User: An arginine on one helix of this bacterial peptidase meets two glutamates from an antibody Fv. What surrounds it?

Target: MIASFKHKGLRAFYETGNAKGVRPDLSRRIAIILSILDEADSLDDLNRPSFRLHELSGARKGTWAMSVNGPWRITFTHENGKFSVLDLEQYH

Starting Fv: VH: EVQLVESGGGLVQPGRSLRLSCTASGFEYDDEHTDWVRQAPGKGLEWVAEIVYNDDSIHTEYAESVKGRFTISRDDSKSIVYLQMNSLRTEDTALYYCTREVPIRIGKVALFIIDVWGKGTTVTVSS VL: DIQMTQSPSSVSASVGDRVTITCRASQSDFNFLNWYQQKPGKAPKLLIYKTSNLQSGVPSRFSGSGSGTDFTLTISSLQPEDFASYFCQQQEQTPPTFGGGTKVEME

Predicted structure:
């Protein structure tokens, strides 16, 4: 279940379906990821090969990342079946 | 209520070019996802290209069979999507459909699904 | 690319019959498979989206299901207007890909 967003474009997309705040090349994949996060109750529900789900290290311990496409990922925190502070990031 | 109308099909020789047009009628459509899908005579459906845009940027993708020969583009002032088809081959002979991906809500989230189809325009590539 | 294998290629059936059509995807992480109906000379019409969701205006005799990479369209009691071709289509990855189709024809 999605509880909160850091990224305003993701929030608008989730709440209204308006994809203007996300890149056009990512919009289809982001919709799929938001659909799965909306229904998921645990991190185990996200254990899919194409997600490459992993916890970040160091100062970002407690933050999880899922692959979107290319260098793009969605990050979040998870507690008690709720996914919070969803953000869209470019990684390297 | 929303209708897509394709035009620009015809009979052409191999190696020639055609430009297809897709116009939405009936009202302003906010869907930023347009696809071309083709169907060869007596055959199944093959996705050809997509254009996805927002106010800031445009993304296009192509089937491998048409990459480098076909270009999808948009005329913002007329709300028209084009498919420029260069170096046409006999295997490009098909009925070409313009489609829109529509956001359909599943639970709280909308997924983009190919839902609106035009009537199609026929392209015949023959010597 | 995700390849869609659809079977059977045709089926002969009578009004009132239960008709089952299957698709197998070469891979599927999201079960994002749609079903379309196409009558001769017409554009495809969306019946079922994301495996099992019935599109607005589609009769409840149509249903979809899926397990792993195997997906099924079922017509519980065939009606005269159901004689048509049916296509599955995955939209999980670009390029979206279609099954080869199944023609449902009158026996």

Reply: That is target R28, salt-bridged to heavy-chain E50 and E101, numbering each chain sequentially. CDR-H2 covers the target loop around P24, CDR-H3 lies across target F13, Y14 and the helix from A31 to D38, and CDR-L1 reaches target I32 and R48. All structures and outcomes here come from computation, not experiment.

User: The first round is heavy-chain V52->E / light-chain D29->W. The valine rests on target P24, and the aspartate hydrogen-bonds to target R48 and S50. Is this an upgrade for binding?

Reply: No, it's a predicted downgrade. The glutamate trades its packing for a hydrogen bond to target S27, while the tryptophan lies against target R48 without the aspartate's bonds. Either loss could be responsible.

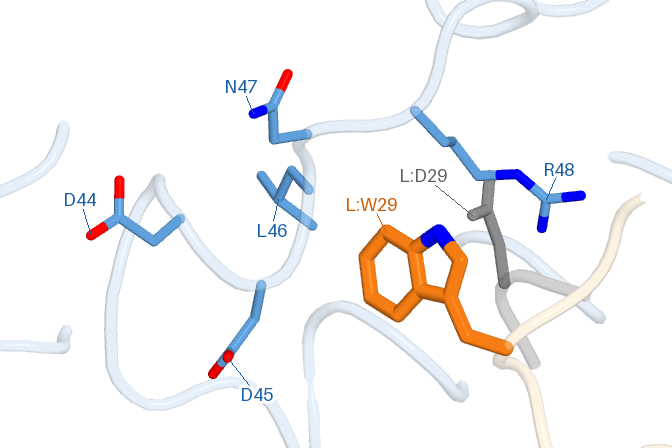
Light-chain D29->W near target D44 to R48, with the old side chain overlaid in gray, the new one orange and the target blue. These views use one predicted model apiece and draw its polar contacts as dashes; the text counts only contacts that most of the models share.

User: Heavy-chain Y53 grazes target P24, and heavy-chain A110 grazes target F13, G17 and A31. Assess whether Y53->P/A110->L gains or loses affinity.

Reply: It is likely to lose a great deal. No reliable pose emerges, so contacts cannot explain it. Proline might distort CDR-H2, but neither substitution is isolated.

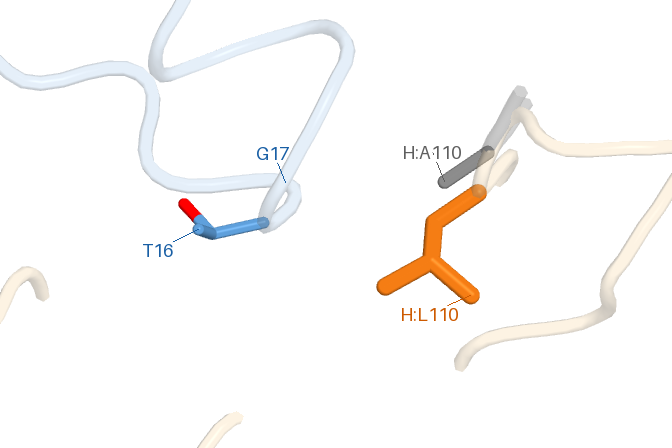
Heavy-chain A110->L near target T16 and G17.

User: Heavy-chain N54 hydrogen-bonds to the target backbone at K20 and V22, and heavy-chain L111 sits against target A31 and I32. Does N54->M/L111->M tighten or loosen the complex?

Reply: It loosens the modelled complex. Heavy-chain M54 touches target P24 but makes neither bond, and heavy-chain M111 hardly reaches target A31. Both polar and hydrophobic fit seem to suffer.

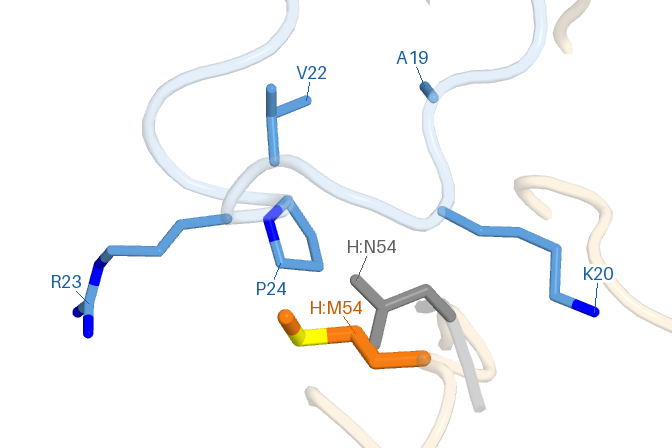
Heavy-chain N54->M near target K20, V22 and P24.

User: Light-chain K50, in CDR-L2, only brushes target S35. Is K50->Q going to bind worse?

Reply: Yes, it's predicted to be worse. The glutamine finds no steady target contact. The positive charge may matter, though so faint a contact explains little.

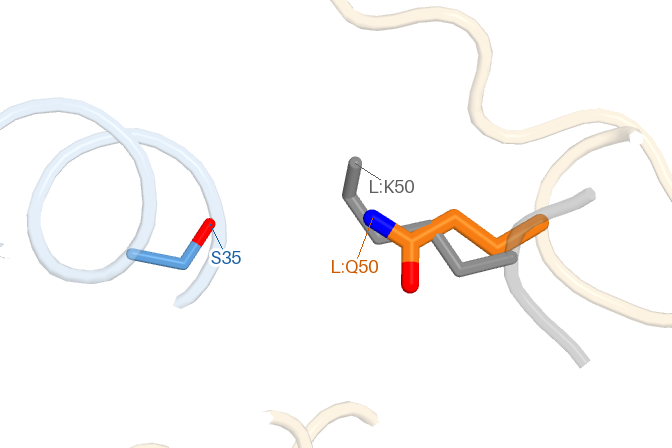
Light-chain K50->Q near target S35.

User: Heavy-chain D55, in CDR-H2, just reaches target K20. Is D55->Q an upgrade?

Reply: No, it's a sideways move in the predictions, and the parent sequence stays. Glutamine touches that lysine just as lightly, suggesting the negative charge contributes little.

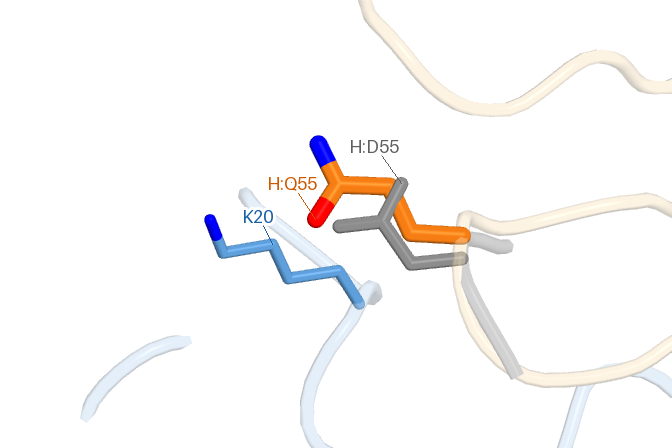
Heavy-chain D55->Q near target K20.

User: Assess heavy-chain L111->Y/F112->H. The leucine covers target A31 and I32, and the phenylalanine meets target F13.

Reply: Likely to lose affinity. The tyrosine hydrogen-bonds to target S35 and the histidine to target S27, but the old hydrophobic contacts disappear. Bonds to serines that water can also satisfy are probably poor compensation.

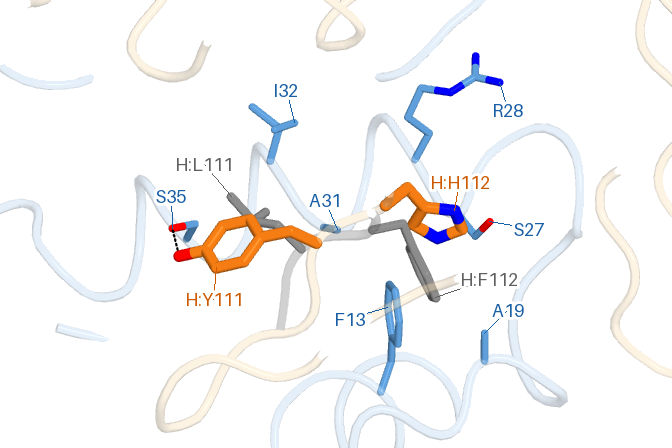
Heavy-chain L111->Y/F112->H near target F13, S27, A31, I32 and S35.

User: Heavy-chain K108 and V109 both contact target Y14 and D38. The lysine's backbone bonds to that aspartate, and the valine also touches target L34 and S35. Does K108->N/V109->T tighten or loosen the complex?

Reply: It tightens the modelled complex greatly and becomes the parent sequence. The asparagine keeps the backbone bond and adds a side-chain hydrogen bond to target D38, while the threonine rests on target Y14 and S35. Compact polar groups plausibly suit this partly polar patch, though the credit belongs to the pair.

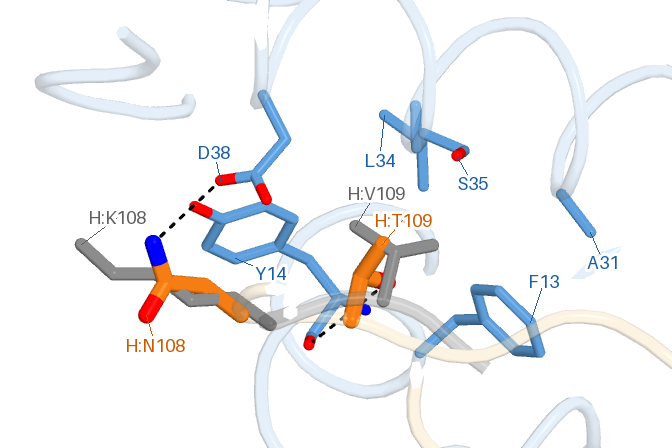
Heavy-chain K108->N/V109->T near target Y14, S35 and D38.

User: Is heavy-chain N54->W going to bind worse? This is the asparagine bonded to the target backbone at K20 and V22.

Reply: Yes, far worse, by prediction. Tryptophan spreads over target V22, R23 and P24 but keeps only the K20 bond. As with methionine, the likely shortcoming is that bulk cannot replace a small amide that both donates and accepts hydrogen bonds.

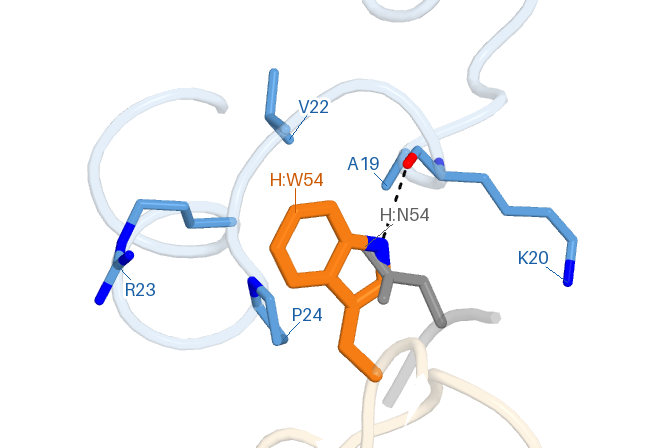
Heavy-chain N54->W near target K20, V22, R23 and P24.

User: Heavy-chain F112 now nestles among target F13, A19, S27 and A31. Is F112->I an upgrade?

Reply: No, it's a computed sideways move, so phenylalanine stays. Isoleucine retains only the contact with target F13, which suggests that hydrophobic contact there matters more than an aromatic ring.

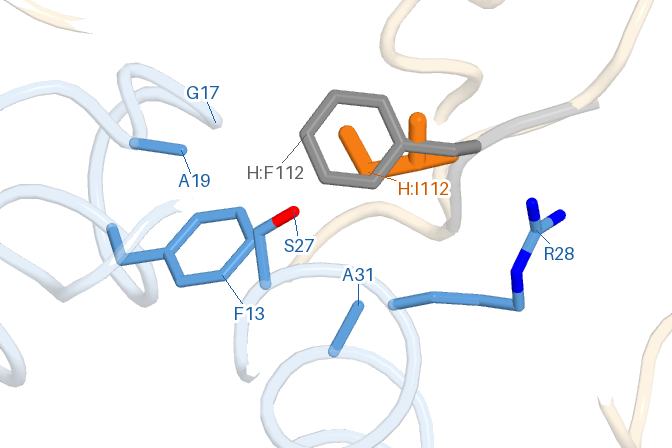
Heavy-chain F112->I near target F13, A19, S27 and A31.

User: Assess heavy-chain P103->S, where the CDR-H3 proline lies against target G17.

Reply: Likely to lose affinity. Serine hydrogen-bonds to that glycine's backbone, but heavy-chain N108 loses its backbone bond to target D38, and light-chain F30 leaves target I32 and I36. Proline's rigidity may help position the wider interface.

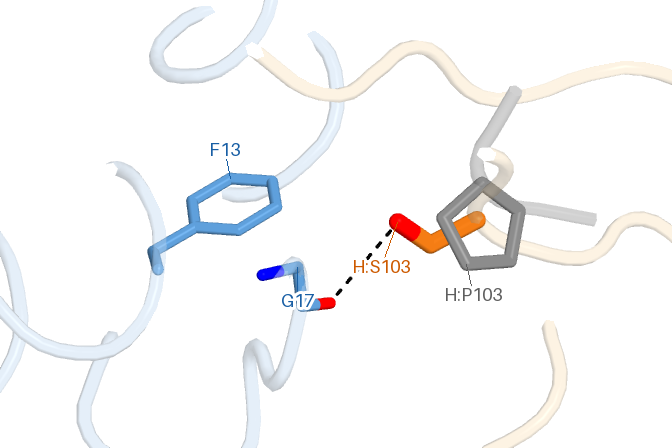
Heavy-chain P103->S near target F13 and G17.

User: Light-chain Q91, in CDR-L3, skims target R28 and I32. Does Q91->G tighten or loosen the complex?

Reply: It loosens the modelled complex greatly. The glycine backbone bonds to target R28, yet light-chain F30 loses contact with target R48 and F51. Removing the side chain may leave the neighbouring loops less well supported.

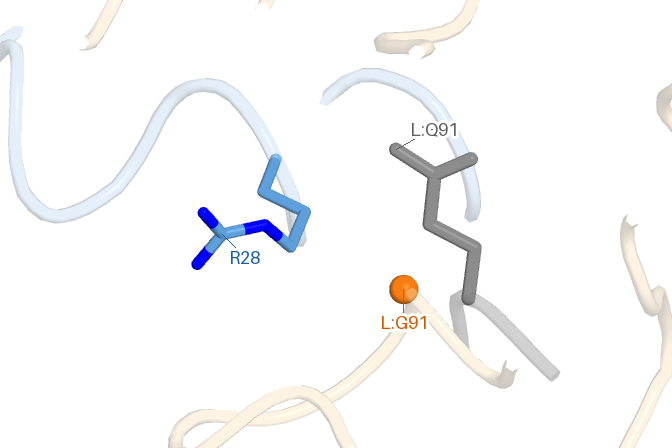
Light-chain Q91->G near target R28.

User: Heavy-chain E101 forms a salt bridge with target R28. Is E101->A going to bind worse?

Reply: Yes, it's expected to be far worse. Alanine scarcely reaches the arginine, which also loses its hydrogen bond to light-chain T94. Heavy-chain D35 forms a new bridge to it without rescuing the design, so the placement of the charge probably matters.

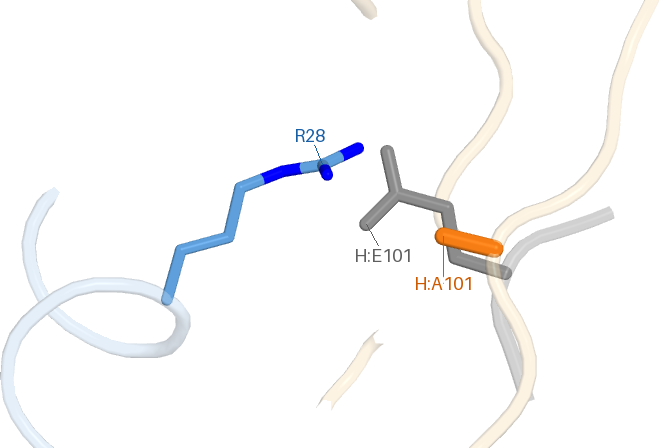
Heavy-chain E101->A near target R28.

User: Heavy-chain A110 makes only glancing contact with target F13 and A31. Is A110->Y an upgrade?

Reply: Yes, it's a predicted upgrade, and it joins the parent sequence. Tyrosine lies across target F13, T16 and G17. Its flat ring probably covers surface at this helix end that alanine cannot reach.

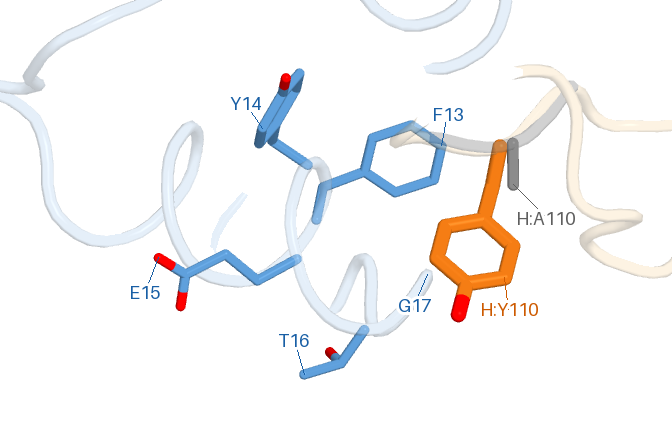
Heavy-chain A110->Y near target F13, T16 and G17.

User: Assess light-chain Q91->D, replacing the glutamine that skims target R28 and I32.

Reply: Predicted affinity holds about level, and glutamine stays. Aspartate touches the same residues lightly and forms no salt bridge. Set beside glycine, this suggests that having a side chain matters more than its charge.

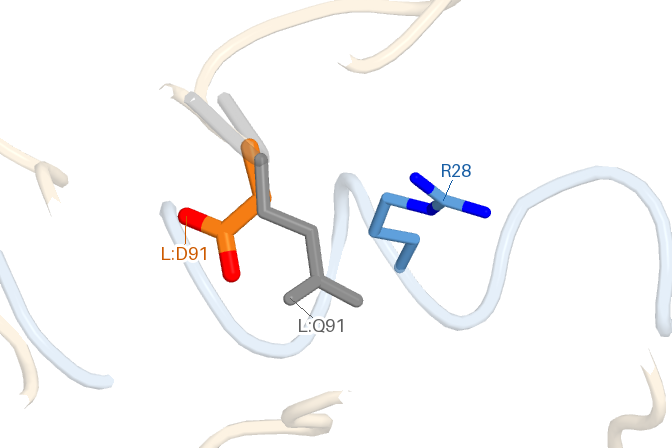
Light-chain Q91->D near target R28.

User: Heavy-chain H59 rests on target P24 and D25, and heavy-chain Y110 on target F13, T16 and G17. Does H59->A/Y110->I tighten or loosen the complex?

Reply: It loosens the modelled complex greatly. Alanine keeps the histidine's partners, while isoleucine shifts from target T16 and G17 toward A31, L34 and S35. Heavy-chain N54 loses its bond to target K20, and heavy-chain N108 its backbone bond to target D38. The loops may be displaced, though either substitution could be the cause.

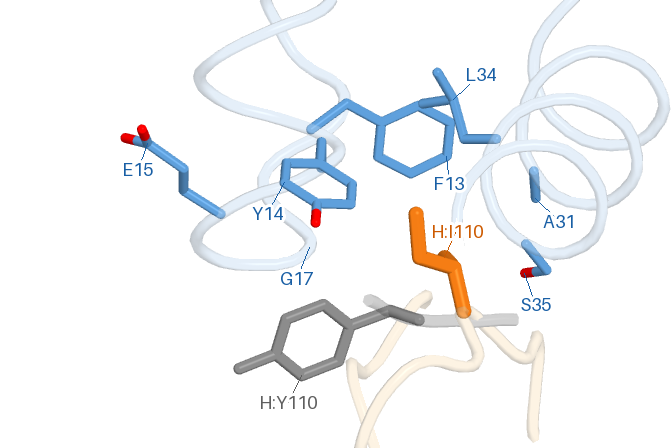
Heavy-chain Y110->I near target F13, A31, L34 and S35.

User: Heavy-chain L111 now presses against target A31, I32 and S35. Is L111->D going to bind worse?

Reply: Yes, the prediction is worse. Aspartate hardly engages those residues, probably because a charge is costly to bury on this largely nonpolar helix face. Methionine and tyrosine also give up this packing in their paired rounds.

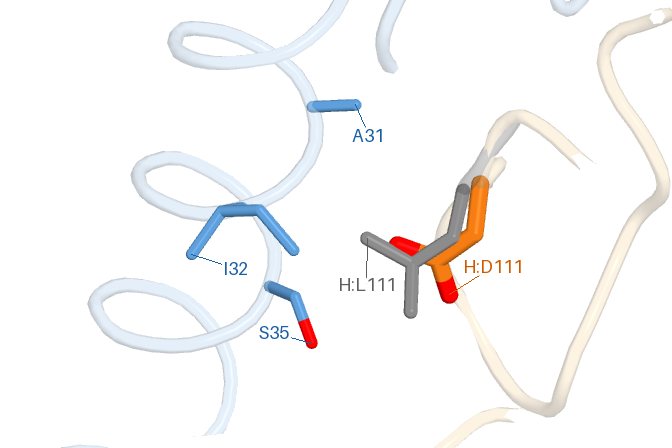
Heavy-chain L111->D near target A31, I32 and S35.

User: Light-chain K50 still only brushes target S35. Is K50->Q an upgrade over the current parent sequence?

Reply: No, it's again a predicted downgrade. Glutamine brushes the same serine, but CDR-H3 loses hydrogen bonds to target Y14 and D38 while gaining other contacts. The lysine may help indirectly, though how remains unclear.

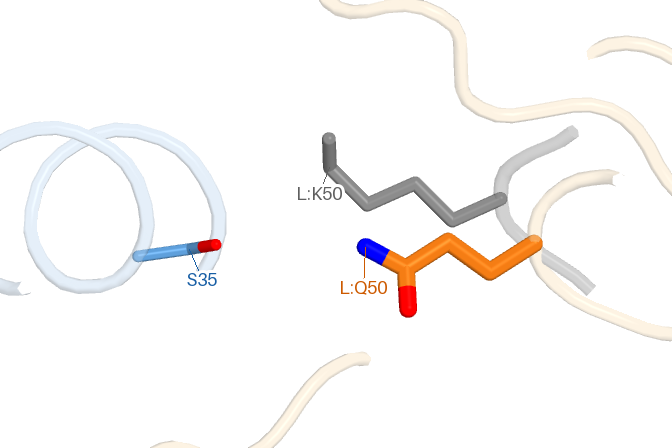
Light-chain K50->Q near target S35.

User: Which design comes out best overall?

Reply: The one carrying heavy-chain K108->N/V109->T/A110->Y. It is predicted to bind far better than the start, with a confidently modelled interface.

Final Fv: VH: EVQLVESGGGLVQPGRSLRLSCTASGFEYDDEHTDWVRQAPGKGLEWVAEIVYNDDSIHTEYAESVKGRFTISRDDSKSIVYLQMNSLRTEDTALYYCTREVPIRIGNTYLFIIDVWGKGTTVTVSS VL: DIQMTQSPSSVSASVGDRVTITCRASQSDFNFLNWYQQKPGKAPKLLIYKTSNLQSGVPSRFSGSGSGTDFTLTISSLQPEDFASYFCQQQEQTPPTFGGGTKVEME

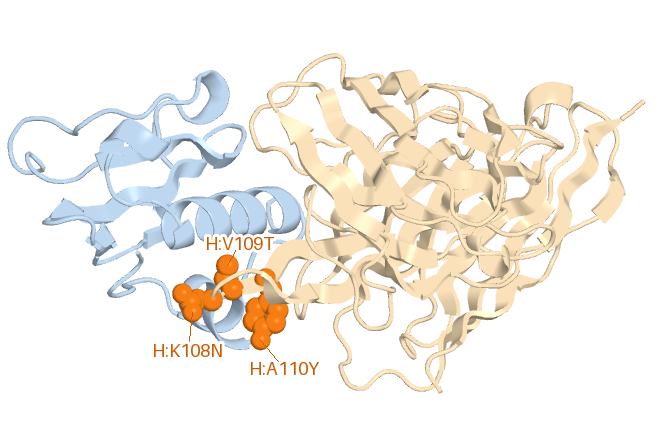
The final complex, with the target pale blue, the Fv pale orange and heavy-chain K108->N/V109->T/A110->Y as orange spheres.

User: What does this target want from a binder?

Reply: The predictions favor acidic partners for target R28, supplied by heavy-chain E50 and E101, and a small amide at heavy-chain 54 for the target backbone at K20 and V22. In CDR-H3 they favor the polar pair N108 and T109 beside target Y14 and D38, followed by tyrosine at 110 over target F13, T16 and G17. Heavy-chain 111 does best as leucine against target A31 and I32, while heavy-chain 112 accepts phenylalanine or isoleucine against target F13. Light-chain F30 and F32 add aromatic cover for target I32, although no round varies them.

They disfavor trading hydrophobic packing for charges or serine hydrogen bonds, and replacing the backbone-binding amide with bulk. They also favor keeping heavy-chain P103, light-chain K50 and a side chain at light-chain 91, all of which appear to matter more than their sparse contacts suggest.